Q: The target is a MarR family transcriptional regulator from Coprobacillaceae, with this sequence: MQENVKVMIDKVAVLRKVVGKYMMRNFKDMPLTGDQSRLLFVIKEHGHSQKEVAQYLHISDATLSVRIKRLEEAGYIIREQNPQDKRHSTVRLSKLGEEYLEICKDKMRHMEEVCSRGLTKEDHDAVLHMIDMIIKNMEDELKEEDDA

The binder is a nanobody that starts as: EVQLLESGGGLVQPGGSLRLSCAASGFTFDDYGMSWVRQAPGKGPEWVSGIDSGTDDTYYARSVKGRFTISRDNSKNTLYLQMNSLRAEDTAVYYCARENFIVDSYGPFFIIDYRGQGTLVTVSS

A: The structures and outcomes discussed here are computed predictions, plausible but not checked by experiment.

Q: What happens in the first trial, Pro108 to Asp in the binder's CDR3?

A: It is predicted to be damaging. Pro108 rests against the target's Met23, Met108 and Met111, and with Asp the binder has no reliable placement. A likely reason is the cost of burying a charge among nonpolar side chains. The starting sequence remains the working design.

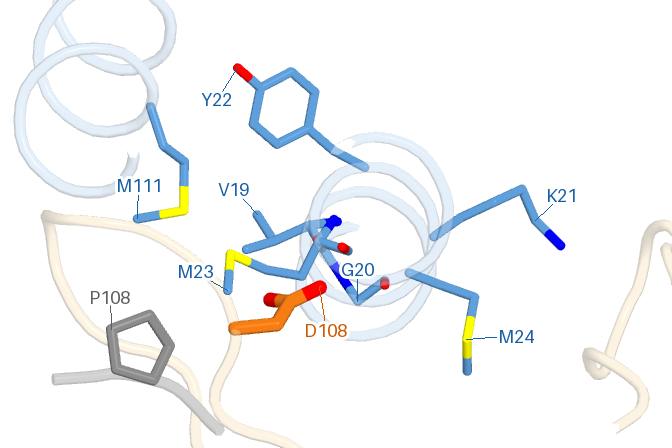
Pro108 to Asp, laid onto the earlier pose, with the old side chain gray, the new one orange and target residues, including Met23 and Met111, blue. Here and below, any dashes link polar atoms that lie close in one sampled model; only those that persist from model to model count as bonds in the text.

Q: And Phe101 to Asp, in the same loop?

A: This is also predicted to be damaging. Phe101 lies along a target helix at Arg16, Val19, Gly20 and Met23, with a backbone hydrogen bond to Arg16. The variant's pose is uncertain, but a short carboxylate presumably cannot cover that surface as the ring does.

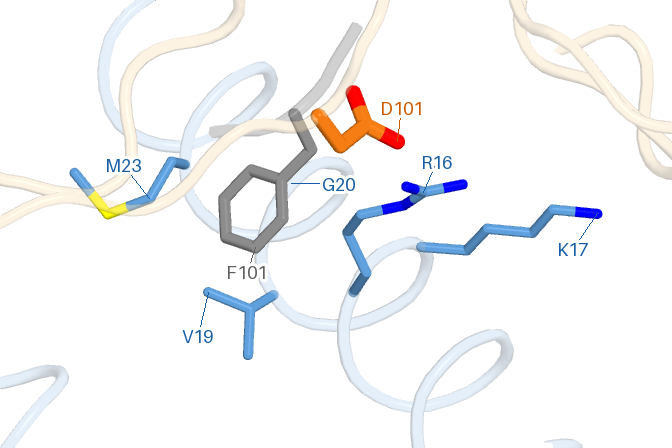
Phe101 to Asp beside the target's Arg16, Val19, Gly20 and Met23.

Q: How does Tyr106 to Arg in CDR3 fare?

A: The prediction is that it is damaging. Tyr106 sits against the target's Phe41, Val42, Glu45 and Tyr56, whereas Arg yields no dependable complex. Arg could in principle pair with Glu45, but a flexible, charged chain seems a poor substitute for a ring among aromatic neighbours.

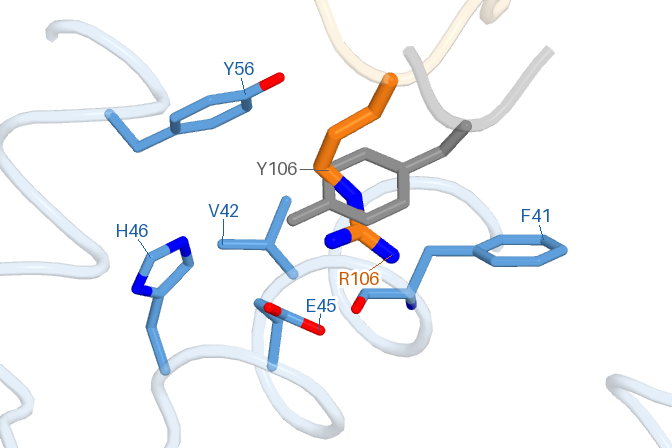
Tyr106 to Arg, laid onto the earlier pose, near the target's Phe41, Val42, Glu45 and Tyr56.

Q: What about Phe110 to Ser, further along CDR3?

A: That substitution is predicted to be damaging. Phe110 covers the target's Gly20, Met23 and Met24, and with Ser it is unclear how the binder would sit. A small polar side chain probably offers these methionines too little nonpolar surface.

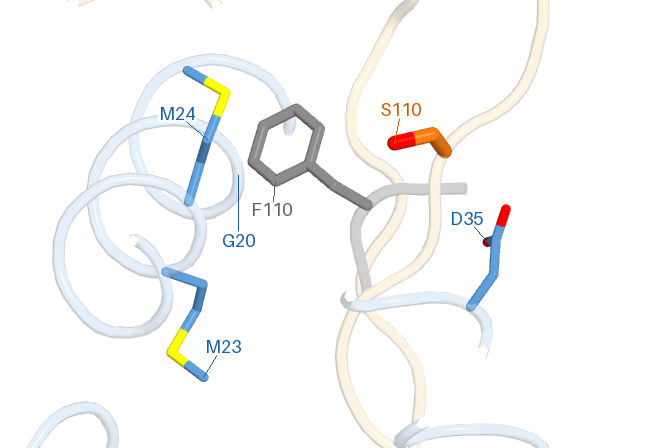
Phe110 to Ser with the target's Gly20, Met23, Met24 and Asp35.

Q: In CDR2, what does Tyr59 to Asp do?

A: It is predicted to be tolerated, with little net change. Tyr59 leans on the target's Met24 and Lys28, while Asp forms salt bridges with Arg25 and Lys28. Among other shifts, the binder's Asp31 and Asp57 lose their bridges to the target's Lys17 and Arg25, so gains and losses may cancel. The working design keeps Tyr.

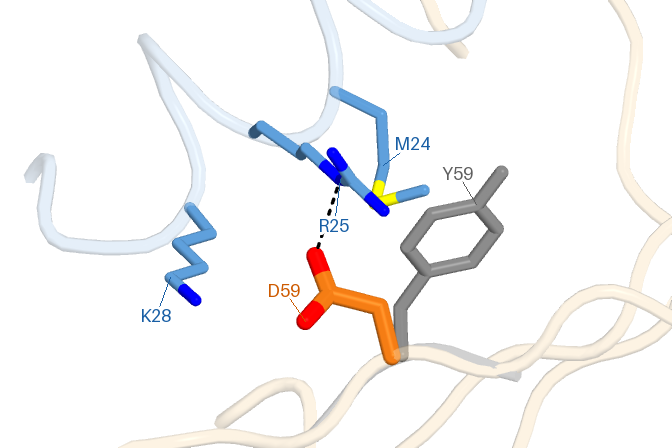
Tyr59 to Asp, with the old binder laid onto the new pose, near the target's Met24, Arg25 and Lys28.

Q: What comes of Phe109 to Glu in CDR3?

A: A damaging effect is predicted. Phe109 nestles among the target's Ser37, Arg38, Phe41 and Met108, and the Glu variant finds no convincing pose. Despite the nearby arginine, this site appears to need hydrophobic bulk more than a negative charge.

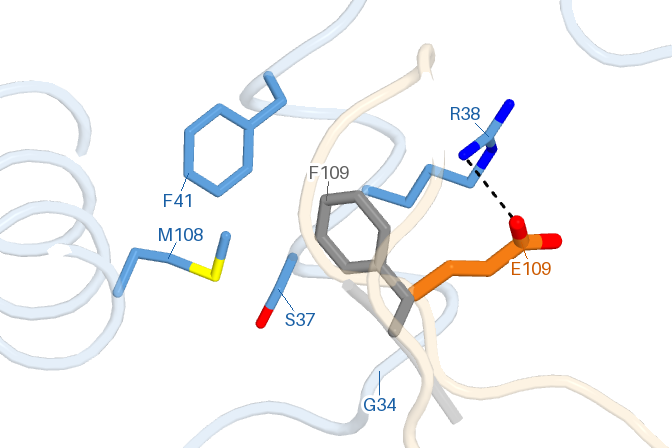
Phe109 to Glu among the target's Ser37, Arg38, Phe41 and Met108.

Q: And the conservative substitution Phe101 to Tyr?

A: It too is predicted to be damaging. Tyr adds only a hydroxyl, yet the fit against the target's Arg16, Val19, Gly20 and Met23 gives way to an uncertain pose. Together with the Asp result, this suggests a snug site that accepts polar groups poorly.

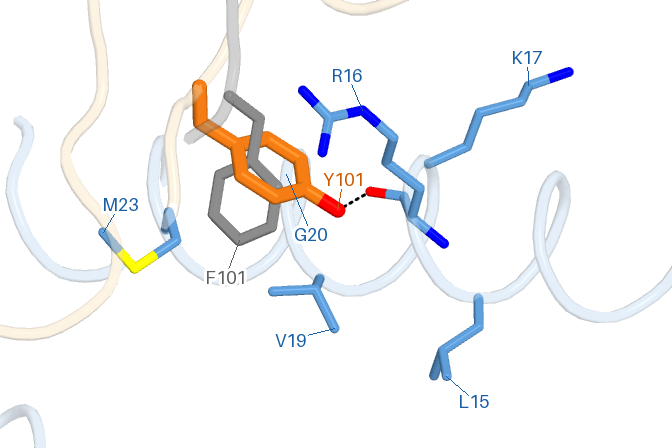
Phe101 to Tyr near the target's Leu15, Arg16, Val19, Gly20 and Met23.

Q: What does Thr28 to Pro do in CDR1?

A: Pro is predicted to be tolerated and essentially neutral. Neither residue makes lasting contact with the target, which probably explains why. The substitution is not carried forward.

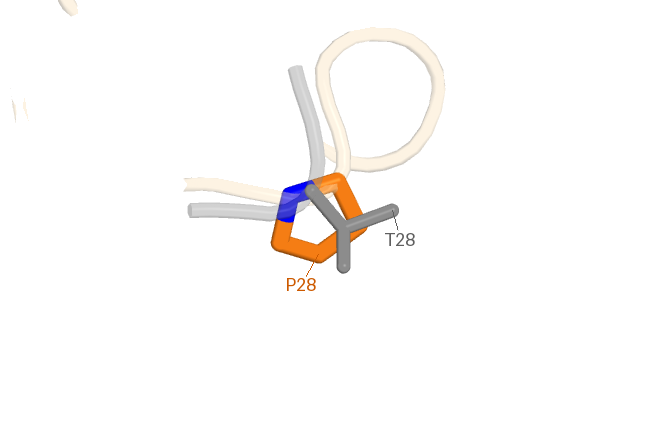
Thr28 to Pro, with no target residue close enough to be drawn.

Q: How about Phe110 to Pro in CDR3?

A: This is predicted to be advantageous, and it enters the working design. Pro keeps the contacts with the target's Met23 and Met24, leaves Gly20, and reaches Phe27 and Gly34. The binder's Asp52 gains a salt bridge to the target's Arg25, and its Thr55 a hydrogen bond to the target's Lys21, although some CDR3 contacts lapse, including a backbone hydrogen bond from Ile112 to the target's Asp35. Unlike Ser, Pro is nonpolar and restricts the backbone, which may hold the loop in a suitable shape.

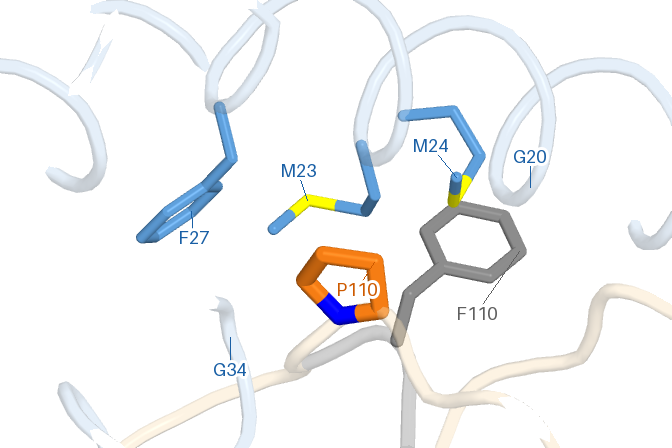
Phe110 to Pro with the target's Gly20, Met23, Met24, Phe27 and Gly34.

Q: With Pro110 in place, what does Ile102 to Leu do?

A: It is predicted to be tolerated, leaving things about level. Either isomer at this CDR3 position rests on the target's Arg38, so the exact branching seems unimportant. Ile stays.

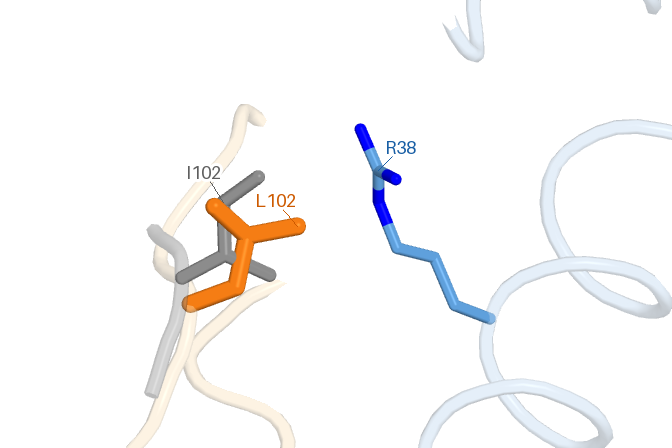
Ile102 to Leu beside the target's Arg38.

Q: And Ile111 to Asn, also in CDR3?

A: Asn is predicted to be tolerated, with no real change, and is not kept. Ile111 lies against the target's Asp35, which Asn only grazes, and the binder's Thr55 loses its hydrogen bond to the target's Lys21. Neither contact appears to contribute much.

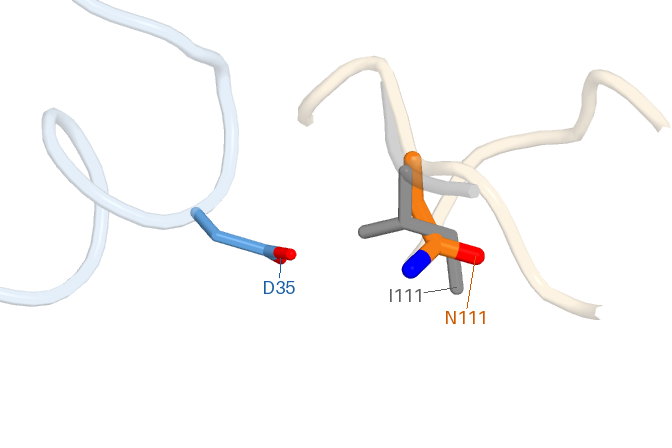
Ile111 to Asn beside the target's Asp35.

Q: What is the outcome for Tyr106 to Val?

A: Val is predicted to be damaging. It still touches the target's Phe41 but no longer reaches Val42, Glu45 or Tyr56. A new contact between the binder's Phe109 and the target's Phe27 evidently does not compensate. Considering both Arg and Val, the site seems to need the breadth of a ring, beyond length or hydrophobicity alone.

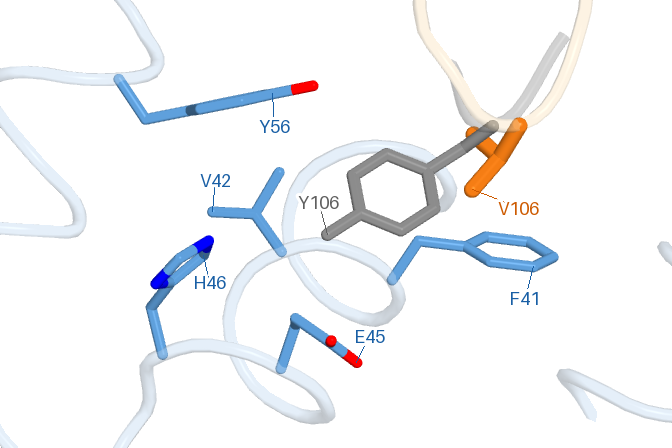
Tyr106 to Val with the target's Phe41, Val42, Glu45 and Tyr56.

Q: What about Ile102 to Val?

A: That is predicted to be tolerated, on a par with the working design, which retains Ile. The shorter side chain still meets the target's Arg38. Ile, Leu and Val all seem to supply enough surface here.

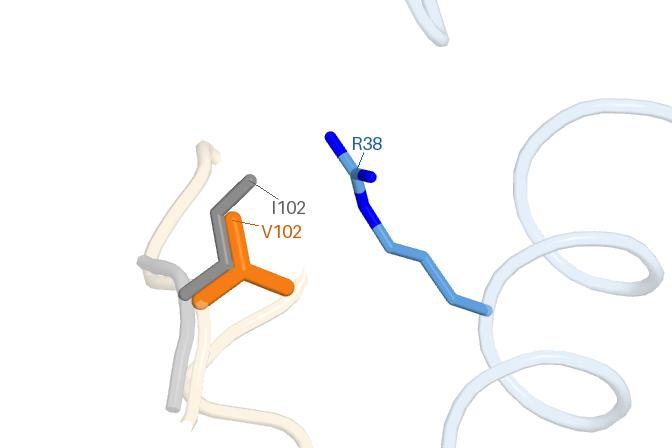
Ile102 to Val beside the target's Arg38.

Q: How does Pro108 to Trp in CDR3 turn out?

A: Trp is predicted to be advantageous and joins Pro110 in the working design. Before the substitution, the binder's Pro108 touches the target's Met23 and Met111. Trp keeps those, extends to the target's Val19, Met108 and Glu112, and hydrogen bonds to Glu112. The indole plausibly fills a roomy, methionine-lined hollow while its NH finds a partner, without burying a charge as Asp would.

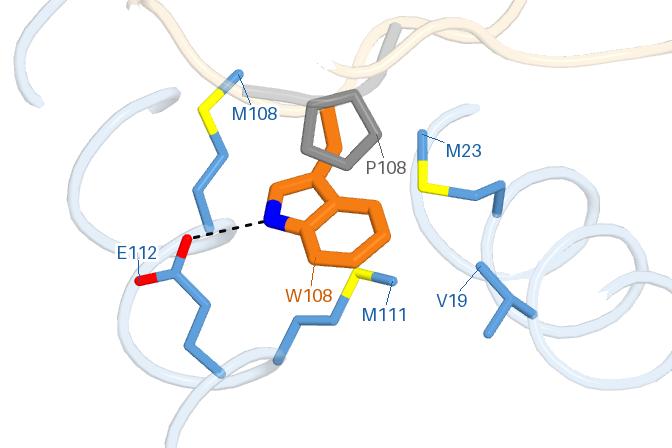
Pro108 to Trp among the target's Val19, Met23, Met108, Met111 and Glu112.

Q: What does Gly54 to Asp do in CDR2?

A: It is predicted to be strongly advantageous, and the working design takes it on. Gly54 has no stable contact, whereas Asp forms salt bridges with the target's Lys17 and Lys21. These lysines lie a helical turn apart, so one carboxylate can sit between them. That pairing apparently outweighs the loss of bridges from the binder's Asp31 and Asp52 to the target's Lys17 and Arg25, respectively.

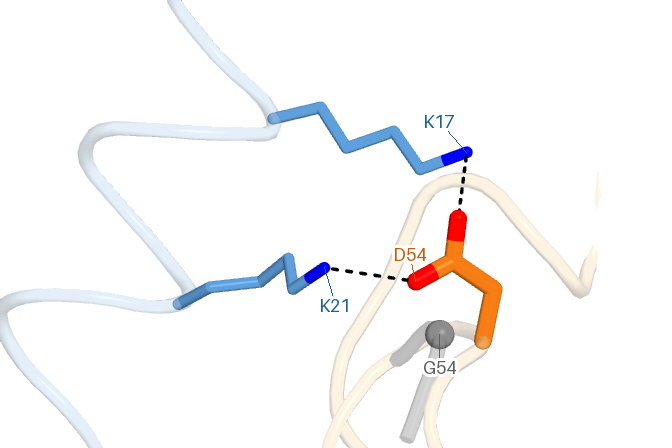
Gly54 to Asp with the target's Lys17 and Lys21.

Q: And Tyr59 to His, in the same region?

A: A strongly damaging effect is predicted. In the working design, Tyr59 spans the target's Met24, Arg25 and Lys28, but His reaches only Lys28. The smaller ring probably gives up packing without the salt bridges that may compensate with Asp, although that trial uses an earlier design.

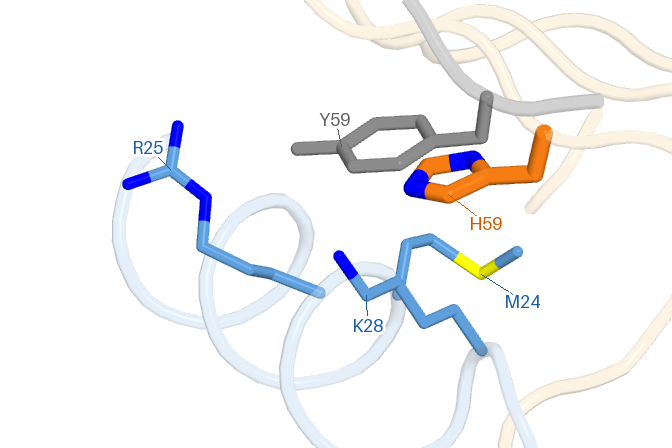
Tyr59 to His near the target's Met24, Arg25 and Lys28.

Q: What happens with Ser53 to Ala in CDR2?

A: Ala is predicted to be damaging. Ser53 only brushes the target's Lys17 and Lys21. Ala settles against Lys17, but the binder's neighbouring Asp54 loses its salt bridge to the target's Lys21. Ser may therefore matter indirectly, by helping to position Asp54.

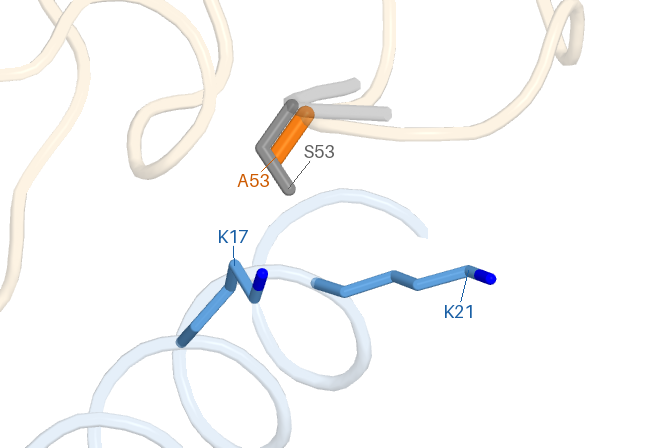
Ser53 to Ala beside the target's Lys17 and Lys21.

Q: How does Gly107 to Tyr in CDR3 fare?

A: This substitution is predicted to be strongly damaging. Gly107 scarcely meets the target's Met108, while Tyr lies against the target's Phe41, Lys105 and Met108, and the binder's Asp104 gains a hydrogen bond to the target's Tyr56. However, the binder's Tyr32, Asp54 and Tyr59 lose their respective contacts with the target's Arg16, Lys21 and Met24. The added bulk may shift the binder, or the loop may need glycine's flexibility; the contacts do not settle which.

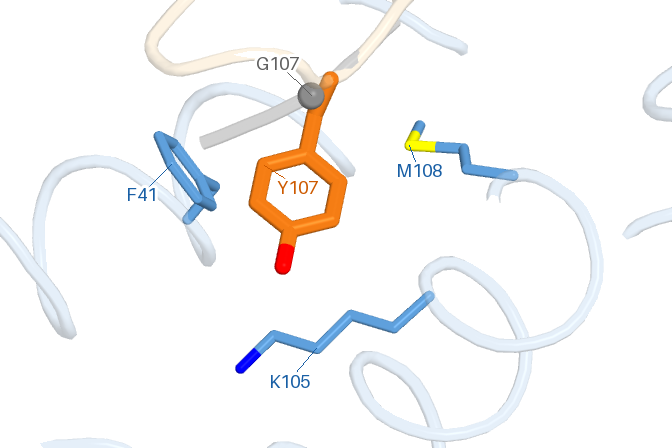
Gly107 to Tyr with the target's Phe41, Lys105 and Met108.

Q: Which design is best overall?

A: It is the working design carrying Gly54 to Asp, Pro108 to Trp and Phe110 to Pro. Together these are predicted to be strongly advantageous over the start, and the interface is modelled with confidence. Its sequence is: EVQLLESGGGLVQPGGSLRLSCAASGFTFDDYGMSWVRQAPGKGPEWVSGIDSDTDDTYYARSVKGRFTISRDNSKNTLYLQMNSLRAEDTAVYYCARENFIVDSYGWFPIIDYRGQGTLVTVSS

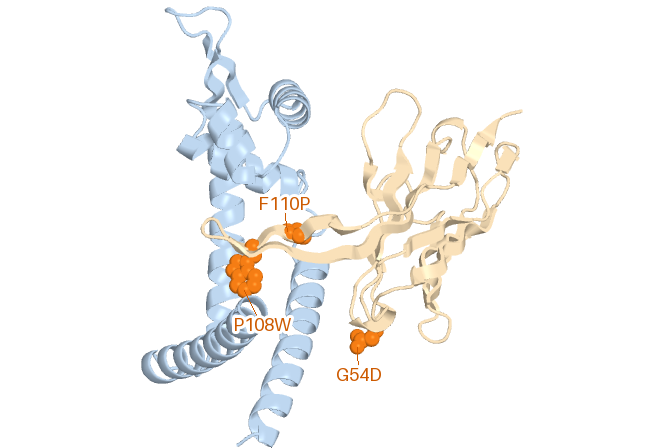
The whole final complex, with the target pale blue, the binder pale orange and the side chains that differ from the start as orange spheres.

Q: So what does this target want from a binder?

A: The predictions favor a largely hydrophobic CDR3 with a particular shape at each site. Phe101 suits the target helix from Arg16 to Met23. Tyr106 covers the target's Phe41, Val42 and Tyr56 and hydrogen bonds to Glu45. Trp108 fills the space by the target's Met23, Met108 and Met111 and bonds to Glu112, while Phe109 lies against the target's Arg38 and Phe41. At position 110, compact Pro is preferred, with a backbone hydrogen bond to the target's Gly34.

In CDR2, they favor acidic side chains facing the target's basic residues, with Asp54 pairing with Lys17 and Lys21, and Asp57 with Arg25. Alongside these, the binder's Ser53 is worth keeping, as is its Tyr59 against the target's Met24, Arg25 and Lys28. Binder positions 28, 102 and 111 accept the substitutions tried, without benefit.

The predictions argue against replacing the packing residues of CDR3 with charged or small polar ones, adding a hydroxyl at 101, shrinking Tyr106 to Val or Tyr59 to His, and placing a bulky ring at 107. New local contacts are best weighed against what the rest of the interface loses.